Q: An aspartate sits on a strand of the target, a DUF695 domain-containing protein from Xanthomonadaceae, with a 91-residue minibinder modelled against it.

Target: MDTDRQDWTLYDTDDAEDGPRVWQIREAFPDGLKPAAFPVAVIVEWQYADEGLPDPDTLAALHAFEADLAPLDAPEGDALLTHVIRGGGISELCWYVRDQEAFMQGFNQVLAGKPRYPLAIEFLEDPEWDYRRSIVENFAH

Starting binder: MEINFEGMRIRIVKINEKYVFAIVEVPGEPPYYFEVRVERSGNIRKYDARRVSREEFEELVRRVPEGNVVLSALIKRSIGLRLRQAVRGAR

The two are predicted to dock like this:
Amino acid sequence: MDTDRQDWTLYDTDDAEDGPRVWQIREAFPDGLKPAAFPVAVIVEWQYADEGLPDPDTLAALHAFEADLAPLDAPEGDALLTHVIRGGGISELCWYVRDQEAFMQGFNQVLAGKPRYPLAIEFLEDPEWDYRRSIVENFAH
Amino acid sequence: MEINFEGMRIRIVKINEKYVFAIVEVPGEPPYYFEVRVERSGNIRKYDARRVSREEFEELVRRVPEGNVVLSALIKRSIGLRLRQAVRGAR
């Protein structure tokens, strides 16, 4: 039965051009979820190095950052974390959100009083979740 | 190998090219046993965890040789996070 099914799938890849990457991809979403209700991809990138996977100190910092952001991914809330990808010196987190401005207010609130992290944030109008699909299709059989 | 995670202790018992065998210990509960299958296709490795009984776990660990495989800290922690989620979903 599906009680043993992973809500998230873990991959790693290592090819000559891109080098090692670790991919955490969300597979399970709340029942009845419509992608169009979460039409904006919020892509948060943290450049930790010029290339490669994070070293242990960097990894600890990235995990602390993820823990601080965990409340943003609440069941039946306004945002859904859909992937975490690390490699090439970059950590990428992606949420699909109901409303960009409201999400960013909560995001900034959670990080208030924290160190200023070296983040680049991009927004993509994506009501069909084409960006997520492109990532999942890398691993289609 | 051990990963401590908010009161859960995650122990990786055996690793080879195809499997990671792990136990998740939660205070006050019987241990949870996991087979993490590693499926390789070219330069891609996919990690699929399933919960197994203690009896099945012991048989799998007995039959599968220890490999000379080193997992990155990132992969080990990522496995730990997924097992923690699986334990929370089962409770």

How do they meet?

A: The binder's fifth strand pairs with the target strand carrying that aspartate, Asp12, while its second helix lies across target Leu10, Val22, Leu59 and His63. All structures and outcomes here are computed, not measured. Each mutant is compared with the parent, the best design so far.

Q: What happens to binding when the binder carries Arg45Ser?

A: Predicted binding deteriorates sharply. Arg45, on the pairing strand, bonds to target Asp12 through both its backbone and a salt bridge. Serine is too short and uncharged for that bridge, and the mutant finds no reliable placement.

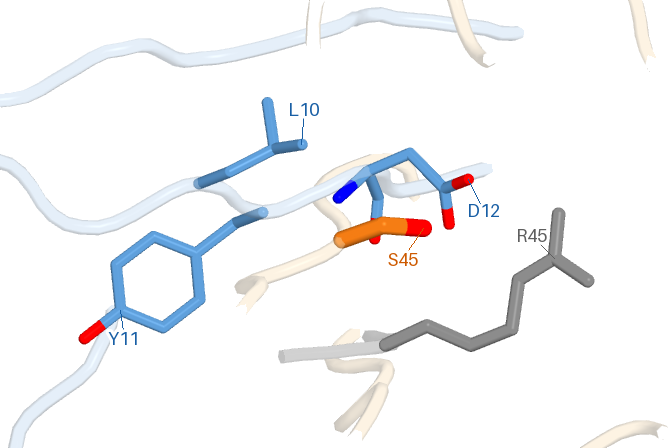
Arg45Ser overlaid on the parent's pose near Leu10, Tyr11 and Asp12, with the old side chain gray, the new orange and target residues blue. Throughout, dashed lines are the polar contacts of just the one model drawn; a bond that most other predictions lack is treated as absent in the text.

Q: Explain how Ile75Thr changes binding.

A: It boosts predicted binding. On the second helix, Ile75 rests against target Leu10, Asp12 and Val22; threonine instead hydrogen-bonds to Asp12. A small polar group plausibly suits the carboxylate better. This mutant becomes the parent.

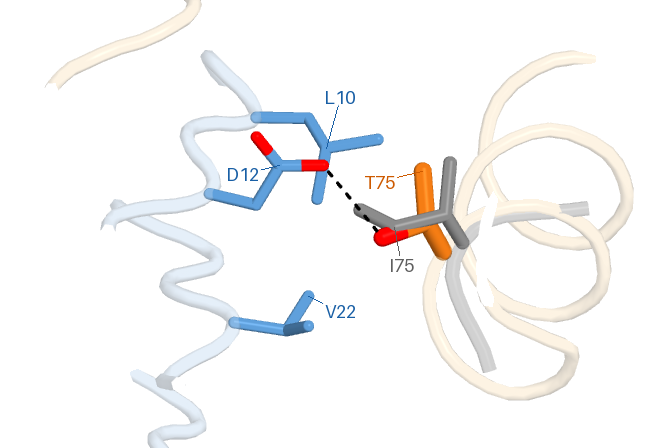
Ile75Thr beside target Leu10, Asp12 and Val22.

Q: Judge Tyr47Trp: does binding drop?

A: Yes, it is predicted to drop. Tyr47, on the pairing strand, makes a backbone hydrogen bond to target Leu10, touches Tyr11 and hydrogen-bonds to Asp12. With the larger tryptophan, the binder docks differently and this position meets target Glu122.

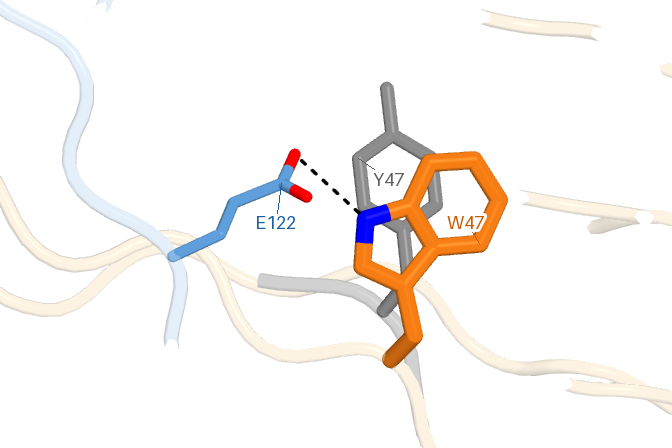
Tyr47Trp in the mutant's pose, beside target Glu122.

Q: Estimate whether Tyr47Phe improves, impairs or maintains binding.

A: It likely impairs it severely, with no dependable pose predicted. Phenylalanine lacks only the hydroxyl, which suggests that the bond to target Asp12 matters.

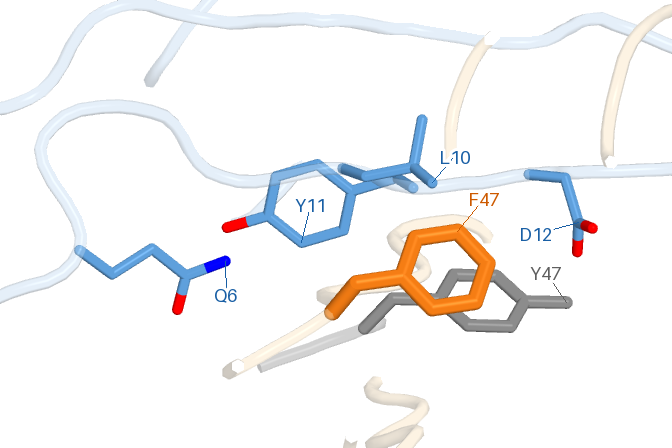
Tyr47Phe overlaid near target Leu10, Tyr11 and Asp12.

Q: What happens with Asn43Glu?

A: Predicted binding deteriorates greatly. Binder Asn43, in the loop before the pairing strand, lies against target Asp14 and Asp15, bonding to the Asp14 backbone. Glutamate only grazes this stretch and the binder shifts, perhaps from added length and charge repulsion.

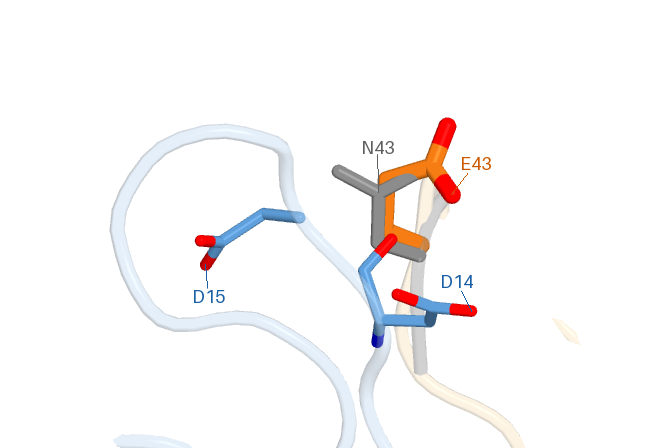
Asn43Glu beside target Asp14 and Asp15.

Q: How does Leu81Asn change binding?

A: It erodes predicted binding. Leu81, on the second helix, only brushes target Gln24 and Glu66. Asparagine sits loosely near Leu10, Val22 and Leu59, and the shifted binder loses contacts with Asp14 and Tyr11. A polar amide may suit those greasy neighbours poorly.

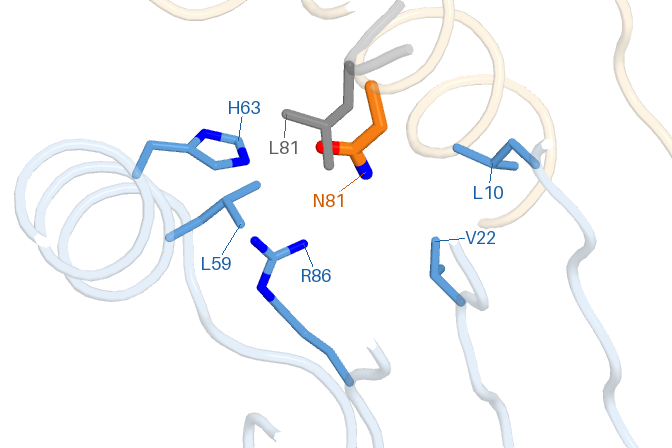
Leu81Asn in the mutant's pose, near target Leu10, Val22, Leu59 and His63.

Q: Does binding drop with Arg45Tyr?

A: Yes, the predicted drop is steep, and no convincing pose emerges. Like serine, tyrosine cannot form the salt bridge to target Asp12, so bulk apparently does not replace charge.

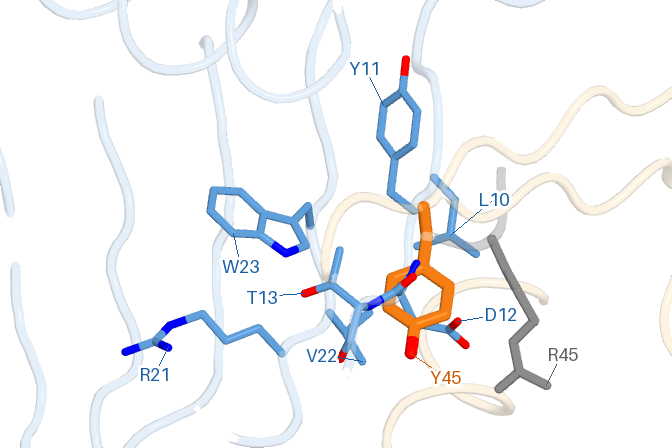
Arg45Tyr overlaid near target Tyr11, Asp12 and Thr13.

Q: What is your estimate for Ile79Gln?

A: It likely maintains binding. Ile79, on the second helix, leans on target Leu10, whereas glutamine has no lasting partner. The binder shifts, and new contacts from its Phe5 and Glu6 to target Leu59 and His63 may offset the losses. The parent stays.

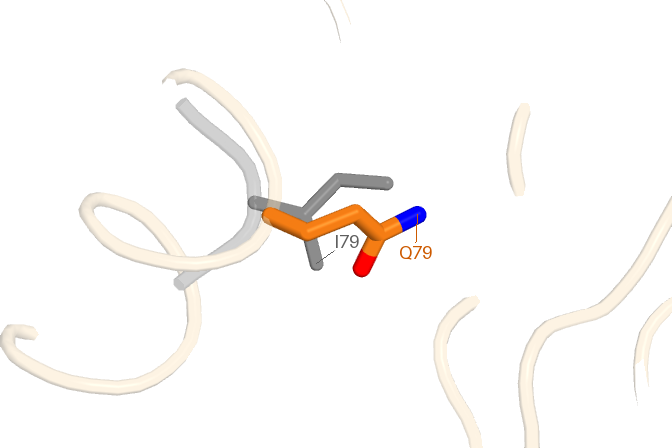
Ile79Gln in the mutant's pose, with no target residue close enough to draw.

Q: What happens with Ile79Phe?

A: Predicted binding deteriorates badly, leaving no trustworthy pose. Since glutamine is tolerated, losing isoleucine's contact with target Leu10 seems an insufficient explanation; the rigid ring may not fit.

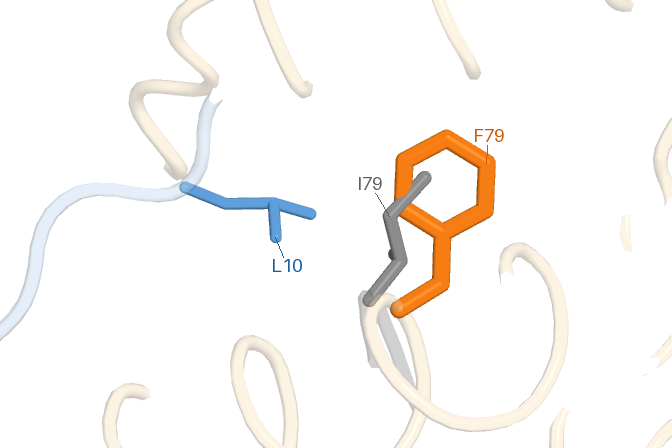
Ile79Phe overlaid near target Leu10.

Q: Explain the effect of Thr75Arg.

A: It erodes predicted binding heavily, and the binder has no clear placement. Arginine could in principle pair with target Asp12, threonine's partner, but is probably too long for this space.

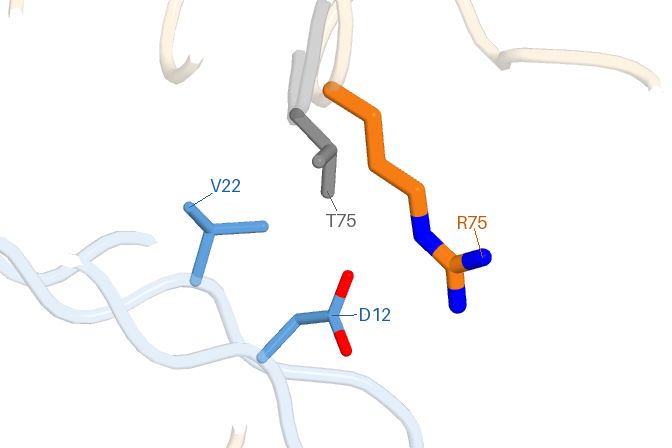
Thr75Arg overlaid near target Asp12 and Val22.

Q: Judge Tyr47Lys: does binding drop?

A: Yes, it plunges in the prediction, and the pose is uncertain. Lysine offers charge to target Asp12 but removes the ring lying along Leu10 and Tyr11, which seems to matter too.

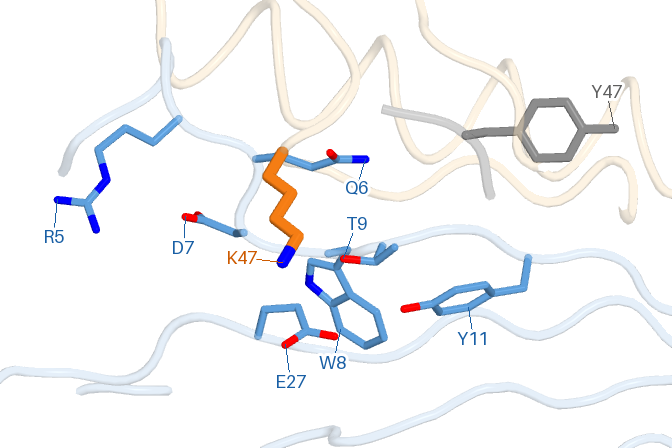
Tyr47Lys overlaid near target Trp8, Thr9 and Tyr11.

Q: Does Asn43Gln improve, impair or maintain binding?

A: It likely impairs it greatly, with no credible pose modelled. Glutamine keeps the amide beside target Asp14 and Asp15 but adds a carbon. Taken with glutamate, this points to length rather than charge alone.

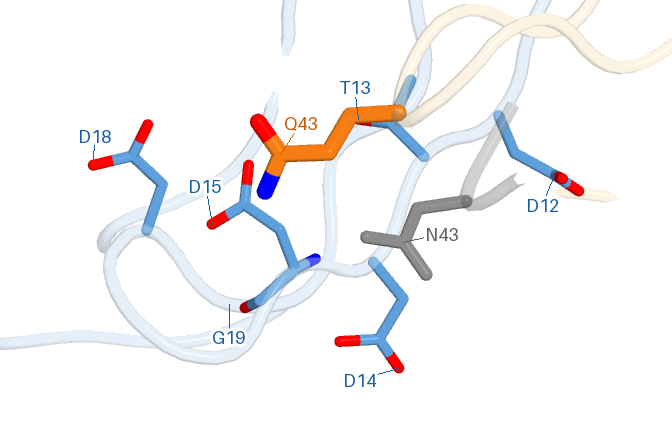
Asn43Gln overlaid near target Thr13, Asp14 and Asp15.

Q: What happens with Tyr47Thr?

A: Predicted binding deteriorates sharply. The position leaves target Leu10 and Asp12 and, in a different docking, hydrogen-bonds to Glu122. Threonine has a hydroxyl but presumably lacks tyrosine's reach.

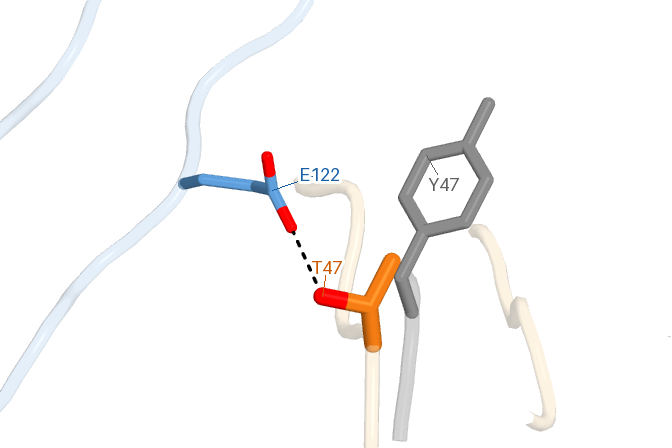
Tyr47Thr in the mutant's pose, beside target Glu122.

Q: How do Tyr47Phe and Ile79Gln together change binding?

A: They erode predicted binding severely. The binder docks elsewhere, with Phe47 against target Glu122 and Gln79 making no stable contact. The single mutants implicate Tyr47Phe, which glutamine does not rescue.

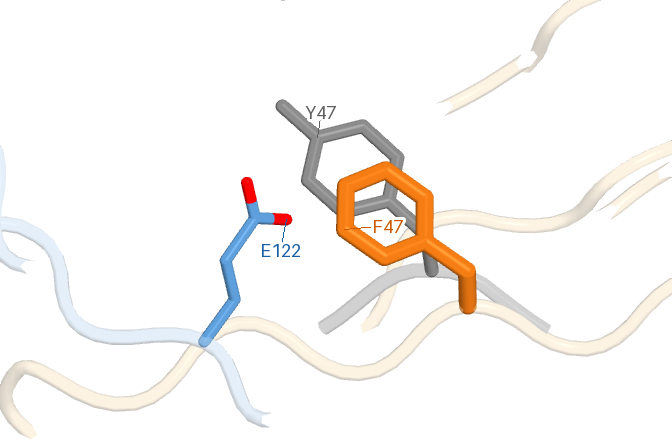
Tyr47Phe in the double mutant's pose, beside target Glu122.

Q: Judge Arg77Tyr: does binding drop?

A: No, predicted binding climbs strongly. Arg77, on the second helix, hydrogen-bonds to target His63. Tyrosine instead settles against Val22, Leu53, Pro54 and Leu59, and covering this hydrophobic patch probably drives the gain. The binder shifts, its Glu6 takes over His63, and its Asn43 releases Asp14. This mutant becomes the parent.

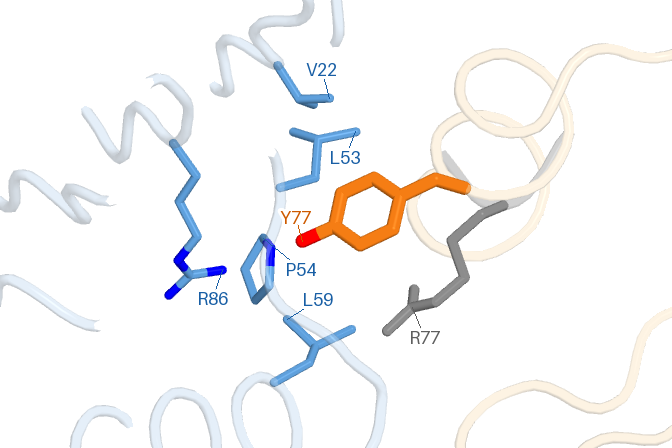
Arg77Tyr in the mutant's pose, near target Val22, Leu53, Pro54 and Leu59.

Q: What is your estimate for Tyr47Trp on this parent?

A: It likely maintains binding. Tryptophan now keeps tyrosine's backbone bond to target Leu10 and its hydrogen bond to Asp12. Perhaps the shifted, better anchored pose accommodates the larger ring. Tyr47 stays.

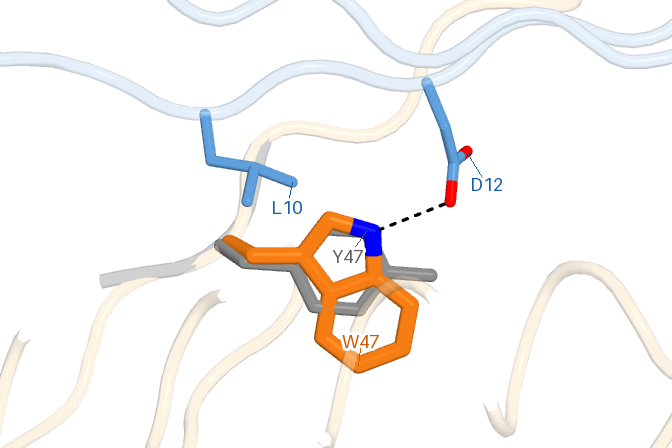
Tyr47Trp beside target Leu10 and Asp12.

Q: What happens with Tyr32His and Tyr77Leu together?

A: Predicted binding improves. Position 32, on the binder's fourth strand, has no persistent target contact before or after. Leu77 keeps target Val22 and Leu59 but gives up Leu53 and Pro54. Meanwhile, binder Leu74 reaches Leu53, and binder Arg84 engages Asp4 and hydrogen-bonds to His63. Neither mutation is tested alone, so the credit cannot be assigned. Both are kept.

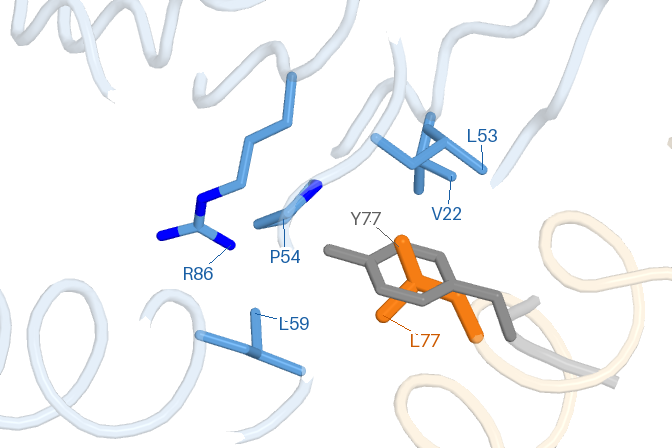
Tyr77Leu near target Val22, Leu53, Pro54 and Leu59.

Q: Which design is best overall?

A: That last mutant, which differs from the start by Tyr32His, Ile75Thr and Arg77Leu. It is predicted to bind far better, with a confidently modelled interface.

Final binder: MEINFEGMRIRIVKINEKYVFAIVEVPGEPPHYFEVRVERSGNIRKYDARRVSREEFEELVRRVPEGNVVLSALTKLSIGLRLRQAVRGAR

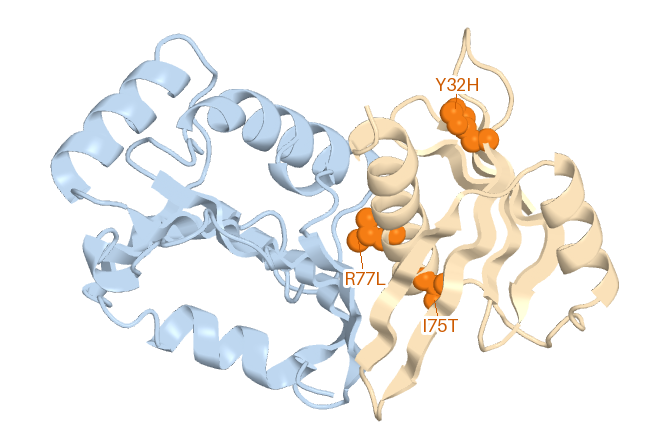
The final complex, with the target pale blue, the binder pale orange and the changed side chains as orange spheres.

Q: What does this target want from a binder?

A: The predictions favor a strand paired with target Leu10 and Asp12. Binder position 45 needs arginine's positive reach to Asp12, and 47 an aromatic ring that can donate a hydrogen bond: tyrosine, or tryptophan in some backgrounds. Compact asparagine suits 43.

On the helix, they favor small, polar threonine at 75, although in the final model it is binder Ser78 that bonds to Asp12. Position 77 wants a hydrophobic side chain against target Val22 and Leu59, and 81 prefers leucine to asparagine. Binder Arg84, Gln85 and Arg88 also meet target Asp4, though no mutation tests them.

The predictions argue against losing the charge at 45, removing the ring or its hydrogen-bond donor at 47, lengthening 43, and placing arginine at 75 or phenylalanine at 79.